# Fitting a nanobody to a methyltransferase DNA-binding domain

The surface that concerns us today is a stretch of helix and its neighbouring loops, where charged, polar and greasy side chains lie close together. It belongs to a methylated-DNA-[protein]-cysteine S-methyltransferase DNA binding domain-containing protein from Actinomycetes. Our binder was a nanobody.

Target sequence: MSDRIDPELYAEHVLSCVEQVPRGRVTTYGAIAEVVGAHLGGGGPRQVGSIMASYGGPVPWWRVVRADGSLPASHHDEARQAYLEEGTPLRPSGSVDIRKAFWRPPEIG

Starting nanobody: QVQLQESGGGLVQAGGSLRLSCAASGSDSSIFSAGWYRQAPGKQREFVAISTRRYIRYAGSVKGRFTISRDNAKNTVYLQMNSLEPEDTAVYYCNVLIGLRDYWGQGTQVTVSA

A model of the two together, with the target as the first chain:
Amino acid sequence: MSDRIDPELYAEHVLSCVEQVPRGRVTTYGAIAEVVGAHLGGGGPRQVGSIMASYGGPVPWWRVVRADGSLPASHHDEARQAYLEEGTPLRPSGSVDIRKAFWRPPEIG
Amino acid sequence: QVQLQESGGGLVQAGGSLRLSCAASGSDSSIFSAGWYRQAPGKQREFVAISTRRYIRYAGSVKGRFTISRDNAKNTVYLQMNSLEPEDTAVYYCNVLIGLRDYWGQGTQVTVSA
């Protein structure tokens, strides 16, 4: 039998991690996948993305960005408003300035 | 250190009911989510139910029959299991997520006889 990650447990760890990203800071899909995957033995950035699309509405989803600081196109106006309110460092393009804003999730376990 | 105390398992005839409890102690931090998982012999552990701060979810096979609930004052999560079927026979584990760390109970046996 393959080592299969429990998808509900994985989703809860992802969402908990997002909840802990501080105001004015961001993390990446890959960084979340790295720490949750180290704990649970699988997963990846695509699965984090899928969880955020399905269950991410109640968490501070704008604090999770791609490695280049961008978000999926469908939420840019909402996210920009949140970044301005929280003081999140932005580039002139409107994307998040990852070098200044990045928050590394702590190791699990 | 965080400790979980599970109780409420046992032997029951099909159609019967059981209520599982899982009490958490030893942490100052709030529970982010709590859930129940089960493992039948020779099978992988599977999801049963989860209660988060925002929503409750159930596995399709138990929806309508099982109810998860929480008592925050007692740091306790419950699983009310109604209309039990022999296929529900398994060891049931509670899991609580506090901060980024999850904790597992020792397991409680539920056996449903035909």
């Amino acid at each position: 039998m393959s080592d299969r990650i429990d998808p509900e447990l994985y989703a809860e760890h992802v969402l908990s991690c997002v909840e802990q990203v501080p105001r004015g800071r961001v993390t990446t899909y890959g960084a979340i996948a790295e720490v949750v995957g180290a704990h649970l033995g699988g997963g990846g950035p695509r699965q984090v993305g899928s969880i955020m699309a399905s269950y991410g509405g109640p968490v501070p989803w704008w604090r999770v960005v791609r490695a280049d600081g961008s978000l999926p196109a469908s939420h840019h106006d909402e996210a920009r408003q949140a970044y301005l309110e929280e003081g999140t460092p932005l580039r002139p393009s409107g994307s998040v300035d990852i070098r200044k804003a990045f928050w590394r999730p702590p190791e699990i376990g | 250190q965080v400790q979980l105390q599970e109780s409420g398992g046992g032997l029951v005839q099909a159609g019967g009911s059981l209520r599982l409890s899982c009490a958490a102690s030893g942490s100052d931090s709030s529970i982010f989510s709590a859930g129940w998982y089960r493992q039948a012999p020779g099978k992988q552990r599977e999801f049963v139910a989860i209660s988060t701060r925002r929503y409750i979810r159930y596995a399709g096979s138990v929806k309508g029959r099982f109810t998860i609930s929480r008592d925050n004052a007692k740091n306790t999560v419950y699983l009310q299991m109604n209309s039990l079927e022999p296929e529900d026979t398994a060891v049931y584990y509670c899991n609580v997520l506090i901060g980024l760390r999850d904790y597992w109970g020792q397991g409680t046996q539920v056996t449903v006889s035909a």

Every structure and outcome you will meet was computed, with a predicted interface score deciding each comparison and no assay behind it. A script made each candidate from the best design so far, which I will call the template. Changes always refer to the nanobody, and numbering runs sequentially along each chain, without an antibody scheme.

## 1. Y55R+R57S+L97T

We began with Y55R+R57S+L97T, two changes in CDR2 and one in CDR3. The starting nanobody had no reliable placement on the target, so I cannot tell you what the old residues touched.

The candidate was predicted to bind worse. It did not settle into a position either, leaving no contacts to explain the result.

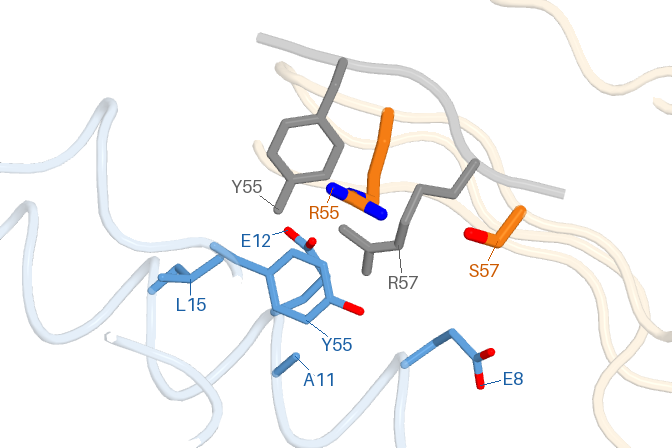
Y55R and R57S near target E8, E12, L15 and Y55, with old side chains gray, new ones orange and target residues blue. The close-ups each come from a single predicted structure, whose polar contacts are dashed; a bond that most other predictions lack is treated as absent in the text.

## 2. G99P

Still on the starting sequence, G99P replaced a CDR3 glycine whose contacts were likewise unknown.

Predicted affinity was higher, and this became the template. The nanobody now had a defined position, with P99 resting against target Q20. Glycine allows many backbone shapes and proline few, so the change may have held the loop in a shape that suited this surface.

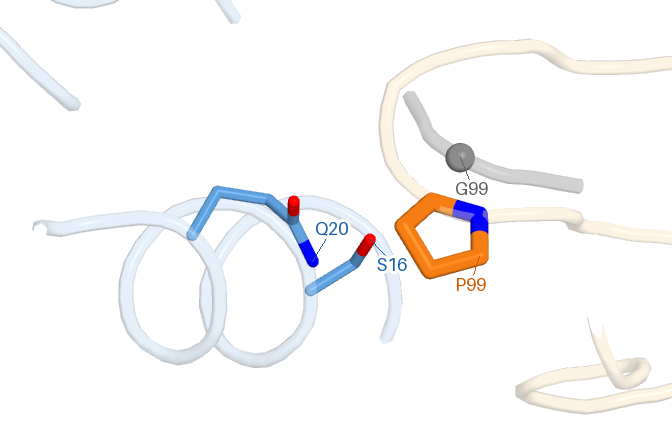
G99P beside target S16 and Q20.

## 3. L100Y

Next door, L100Y enlarged a CDR3 leucine that lay against target C17, Q20 and P106 and made backbone hydrogen bonds with target S16 and G109.

This candidate was inferior by the score, and its placement became uncertain. Perhaps the ring could not be accommodated with the surrounding residues as they then stood.

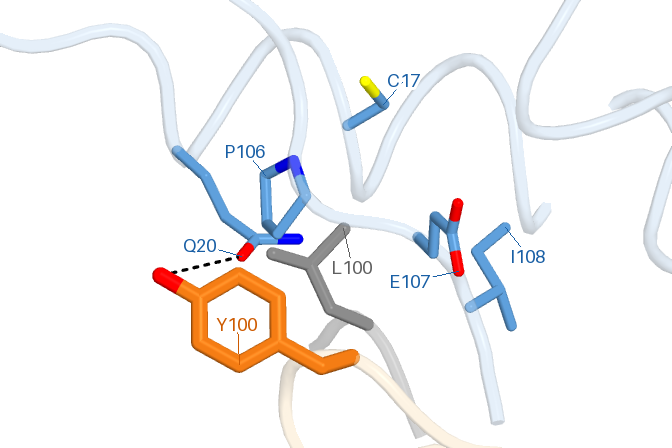
L100Y among target C17, Q20 and P106.

## 4. F32Y+S33H+P99L

In CDR1, F32 covered target E12, L15, S16 and E19, while S33 touched E12. F32Y+S33H+P99L altered both, along with the proline against target Q20.

The result was expected to be a much weaker binder, with no dependable binding position. Losing proline's rigidity or crowding target E12 with histidine could each have been responsible.

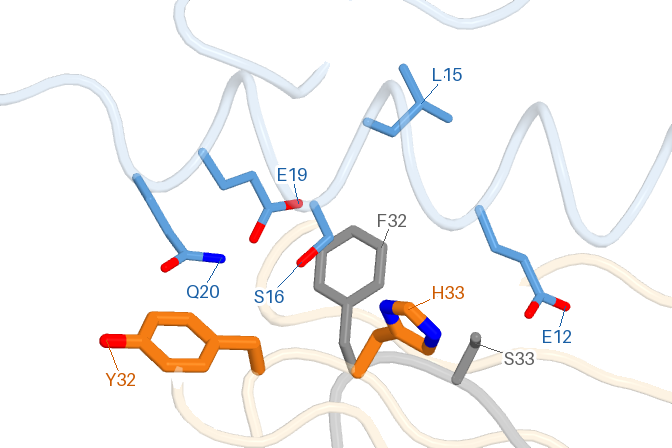
F32Y and S33H near target E12, L15, S16 and E19.

## 5. F32L+S33Q+N95S

F32L+S33Q+N95S revisited that CDR1 pair on the target helix and shortened N95, a CDR3 residue that only grazed target L9.

Together, the changes were predicted to be severely damaging, and the nanobody lost its defined position. Leucine may have covered the helix less well, or glutamine may have been too long for the serine's place.

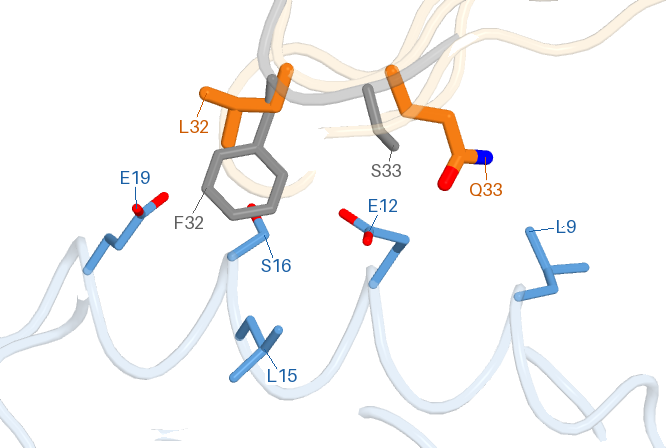
F32L and S33Q near target E12, L15, S16 and E19.

## 6. F32L+S33D+L97F

F32L+S33D+L97F combined changes to the same pair with an aromatic ring at CDR3 position 97, where leucine touched target E12, H13 and S16.

Predicted affinity fell sharply, and no trustworthy arrangement emerged. Aspartate would have put a negative charge beside target E12, though the new ring might also have crowded the helix.

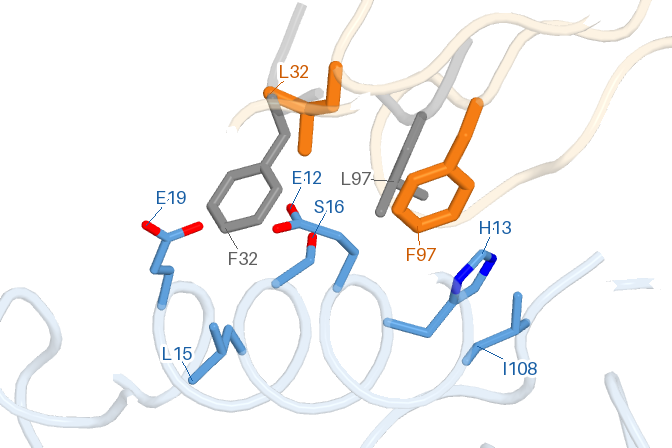
L97F and F32L near target E12, H13, L15 and S16.

## 7. R53N+L97M+L100Y

R53N+L97M+L100Y removed a CDR2 arginine that formed a salt bridge with target E19. It also replaced L97, against target E12, H13 and S16, and L100, against target C17, Q20 and P106.

This combination was predicted to bind better, and all three changes were carried forward. N53 had no lasting contact, M97 met target H13, and Y100 lay against target Q20, W103 and P106. Elsewhere, binder S33 gained a hydrogen bond to target E12 and R101 reached target G109, while F32 left target L15 and D102 stopped packing against target H39.

Remember that L100Y alone had lowered predicted affinity. Its companions may have let the nanobody shift enough to seat the ring, although I cannot divide the credit.

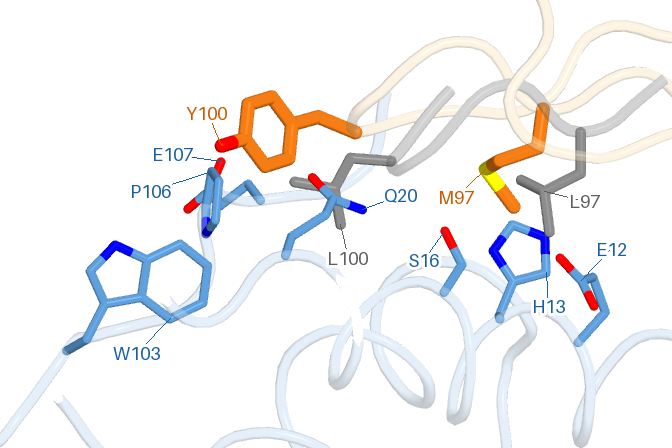
L100Y and L97M with target H13, Q20, W103 and P106.

## 8. A34S+Y55F+I56P

In A34S+Y55F+I56P, only one of the old residues held a steady contact: binder Y55, against target L15. A34 in CDR1 and I56 in CDR2 had none.

The candidate was far inferior by the score and could not be placed reliably. The contacts hardly explain that. Position 34 usually faces the nanobody's core, so a polar serine might have unsettled it.

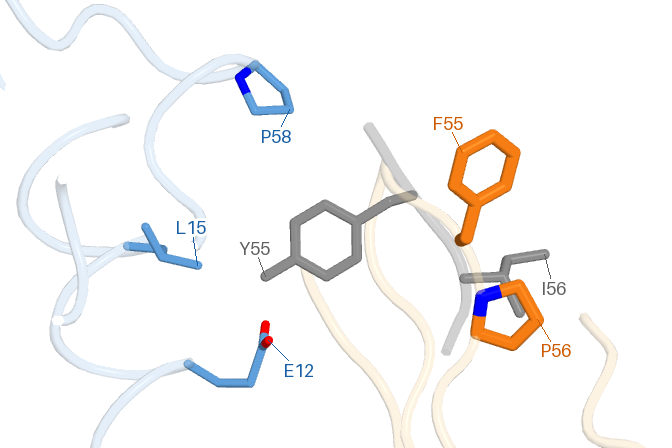
Y55F and I56P near target E12, L15 and P58.

## 9. D28T+F32M+I56P

D28T+F32M+I56P changed two residues without steady target contacts, D28 in CDR1 and I56, as well as F32, which now lay on target S16, E19 and Q20.

Here the changes were predicted to be advantageous, giving a new template. M32 kept the phenylalanine's partners, while T28 and P56 stayed off the target. Binder Y100 gained a backbone hydrogen bond with target G109, although S33 lost its bond to target E12 and binder Y55 left target L15. Flexible methionine may have followed the helix more closely, or the other changes may have reshaped the loops.

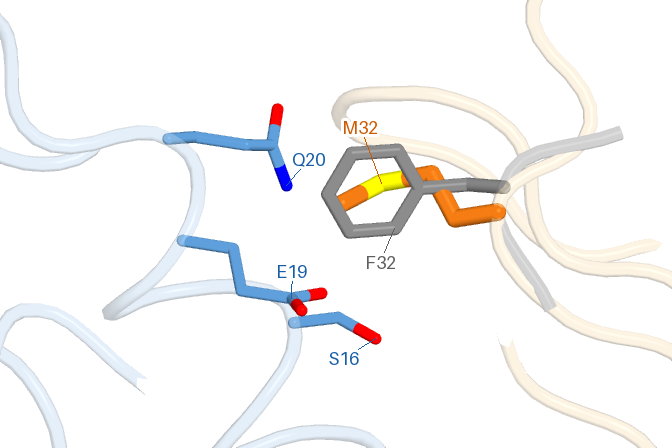
F32M against target S16, E19 and Q20.

## 10. M32Y+R54S+P56T

M32Y+R54S+P56T replaced that methionine, the noncontacting P56, and R54 in CDR2. This arginine formed salt bridges with target E12 and E19 and lay along target L15, P58 and V59.

The candidate was predicted to bind much worse. Y32 reached only target Q20, and T56 still had no steady partner. S54 hydrogen-bonded to target E19 and touched P58, but the salt bridges were gone. Binder S33 and Y55 recovered their earlier contacts, while F47 lost a backbone hydrogen bond to target D6. Removing a long, positive side chain from between two glutamates was a plausible cause.

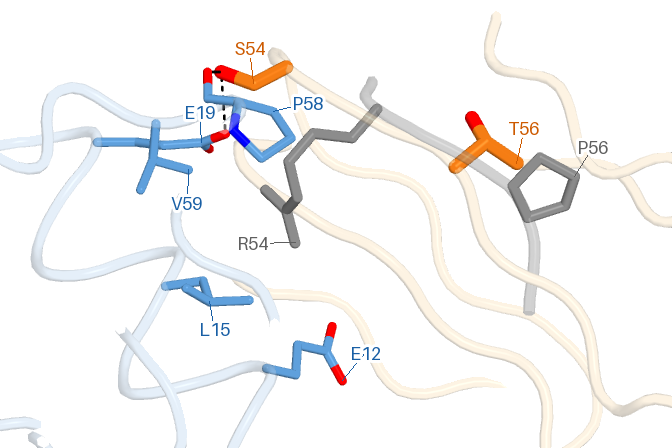
R54S and P56T near target E12, L15, E19 and P58.

## 11. S33T+Y55W+R101L

S33T+Y55W+R101L involved all three binding loops. Binder S33 touched target E12, binder Y55 just brushed target P58, and R101 rested on target G109.

A much weaker binder was expected, and its position was unresolved. Even threonine's extra methyl group might have crowded the helix, but the larger ring and the lost charge were also suspects.

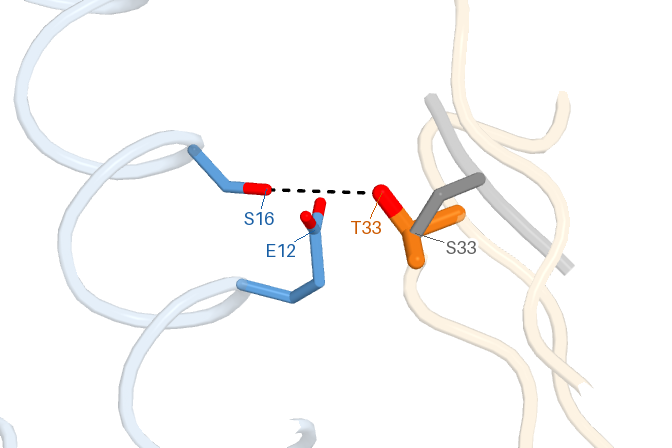
S33T beside target E12 and S16.

## 12. Y55F+N95L+I98P

Y55F+N95L+I98P worked at the margins. Binder Y55 skimmed target P58, N95 skimmed target L9, and I98 in CDR3 had no steady partner.

The candidate was superior by the score and became the template. F55 and P98 made no lasting contacts, and L95 still only grazed target L9. The differences lay elsewhere: S33 regained its hydrogen bond to target E12, framework Y37 gained one to target D6, and M97 reached target L9. Meanwhile, binder Y37 and W104 stopped packing on that leucine, and F47 lost its backbone bond to target D6. I would infer an indirect effect, perhaps from adjacent prolines stiffening CDR3.

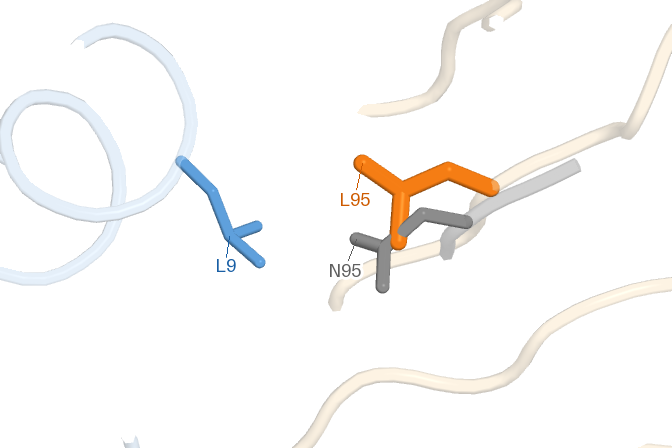
N95L beside target L9.

## 13. S33D+R54Q+D102S

S33D+R54Q+D102S altered three polar contacts. S33 hydrogen-bonded to target E12, R54 paired with target E12 and E19, and D102 in CDR3 hydrogen-bonded to target H13 and H39.

Predicted affinity was far lower, with no convincing placement. Adding an acid and removing a base beside the glutamates probably hurt, and serine may have been too short to engage both histidines.

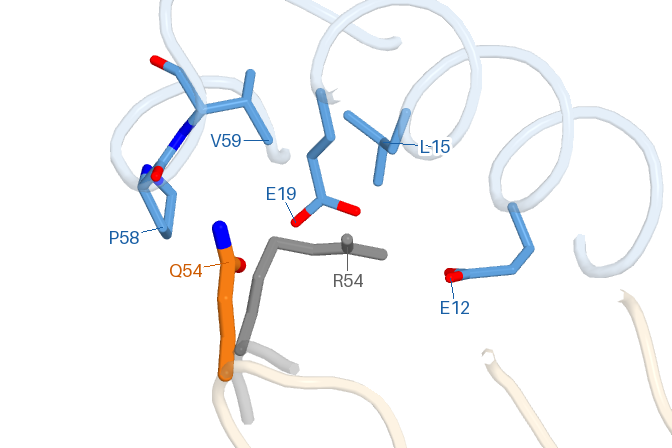
R54Q, laid onto the template's pose, near target E12, L15 and E19.

## 14. I50Y+R57K+Y100N

In CDR2, I50 touched target E12, and R57 formed salt bridges with target E8 and E12. I50Y+R57K+Y100N replaced both, along with the tyrosine against target Q20, W103 and P106.

The set was predicted to be strongly damaging. Y50 touched target E12 and L15, but K57 lay against the target's Y55 without either salt bridge. N100 kept target P106 and the backbone bond to G109, losing Q20 and W103. Binder R54 also lost its bridge to target E12, while Y37 moved from target D6 to L9 and E12. The new contacts apparently could not repay the lost charge pairing and aromatic packing.

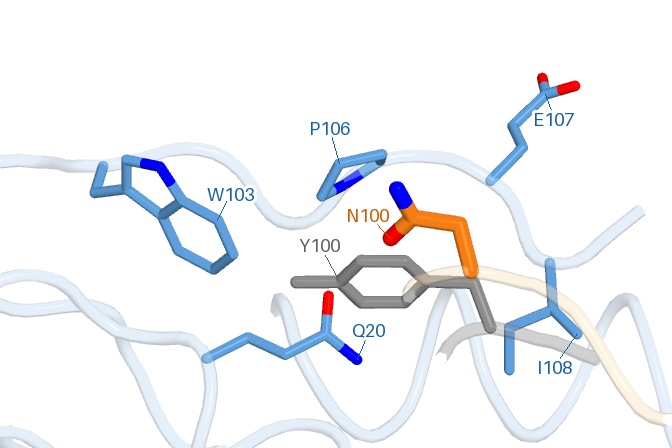
Y100N near target Q20, W103 and P106.

## 15. M32F+P56T+D102A

M32F+P56T+D102A restored phenylalanine where methionine met target S16, E19 and Q20. It also replaced the noncontacting P56 and the aspartate bonded to target H13 and H39.

This candidate was expected to be a far weaker binder and had no reliable position. Earlier templates had accommodated F32, so I would suspect alanine, which could not hydrogen-bond to the histidines through its side chain. The other changes may have contributed.

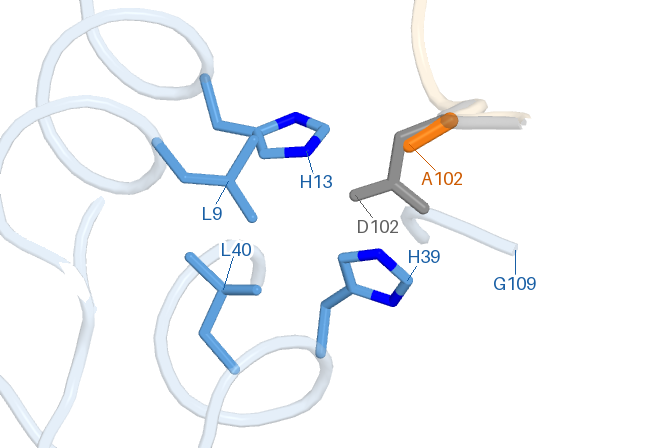
D102A, laid onto the template's pose, near target H13 and H39.

## 16. M97Y

M97Y stood alone, replacing the methionine that lay across target L9, E12 and H13.

It was predicted to bind far worse, and the defined arrangement vanished. The site probably suited a flexible aliphatic chain better than a rigid ring, consistent with the earlier candidate carrying L97F.

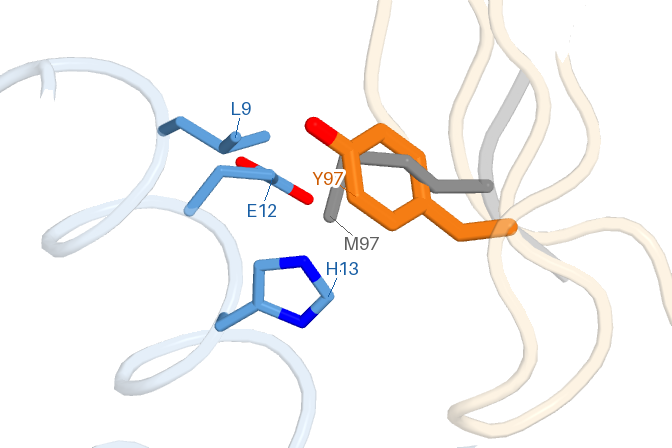
M97Y among target L9, E12 and H13.

## 17. S33I

S33I, also alone, exchanged the serine that touched and hydrogen-bonded to target E12 for a branched hydrocarbon.

Predicted affinity dropped steeply, and the nanobody could no longer be placed with confidence. Isoleucine removed the hydroxyl and added bulk. Since the candidate with threonine had also fared poorly, limited room seemed a likely part of the explanation.

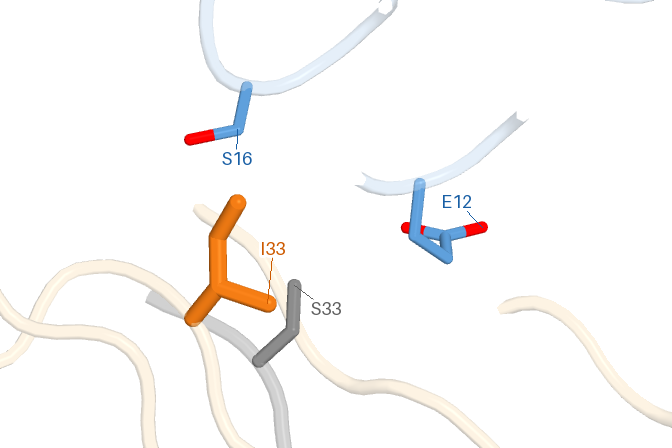
S33I beside target E12 and S16.

## What this target wants

The best design was candidate 12, carrying D28T+F32M+R53N+Y55F+I56P+N95L+L97M+I98P+G99P+L100Y. It was predicted to bind far better than the start, although its modelled interface was only moderately confident.

Final nanobody: QVQLQESGGGLVQAGGSLRLSCAASGSTSSIMSAGWYRQAPGKQREFVAISTNRFPRYAGSVKGRFTISRDNAKNTVYLQMNSLEPEDTAVYYCLVMPPYRDYWGQGTQVTVSA

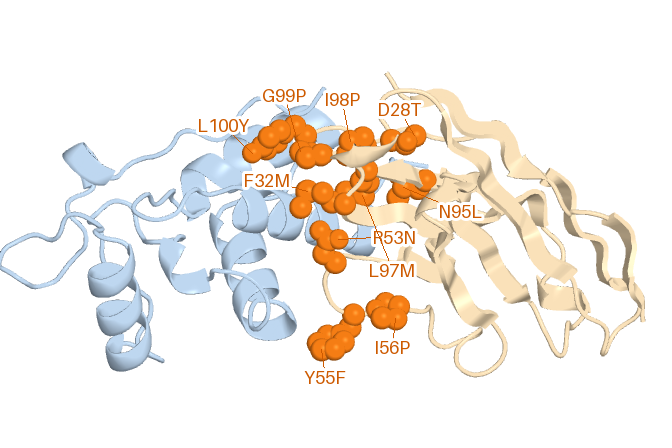
The whole final complex, target pale blue and binder pale orange, with side chains that differ from the start as orange spheres.

So what would I take home? The predictions favored meeting the target's acidic helix with arginines: binder R54 for target E12 and E19, and R57 for target E8 and E12. They favored a small serine at 33 beside target E12, and an aspartate at 102 for target H13 and H39. Framework Y37 and F47 added contacts with target D6 and E8, respectively.

For packing, they favored flexible methionines at 32 and 97 along the helix, and proline at 99 against target Q20. Tyrosine at 100 suited target Q20, W103 and P106, though its value depended on the surrounding sequence.

The clearest things to avoid were isoleucine at 33 and tyrosine at 97, each tested alone. With less certainty, because the changes came in groups, the predictions also argued against other bulky or acidic residues at 33, shrinking position 100, and giving up the charged side chains that paired with the target's glutamates and histidines.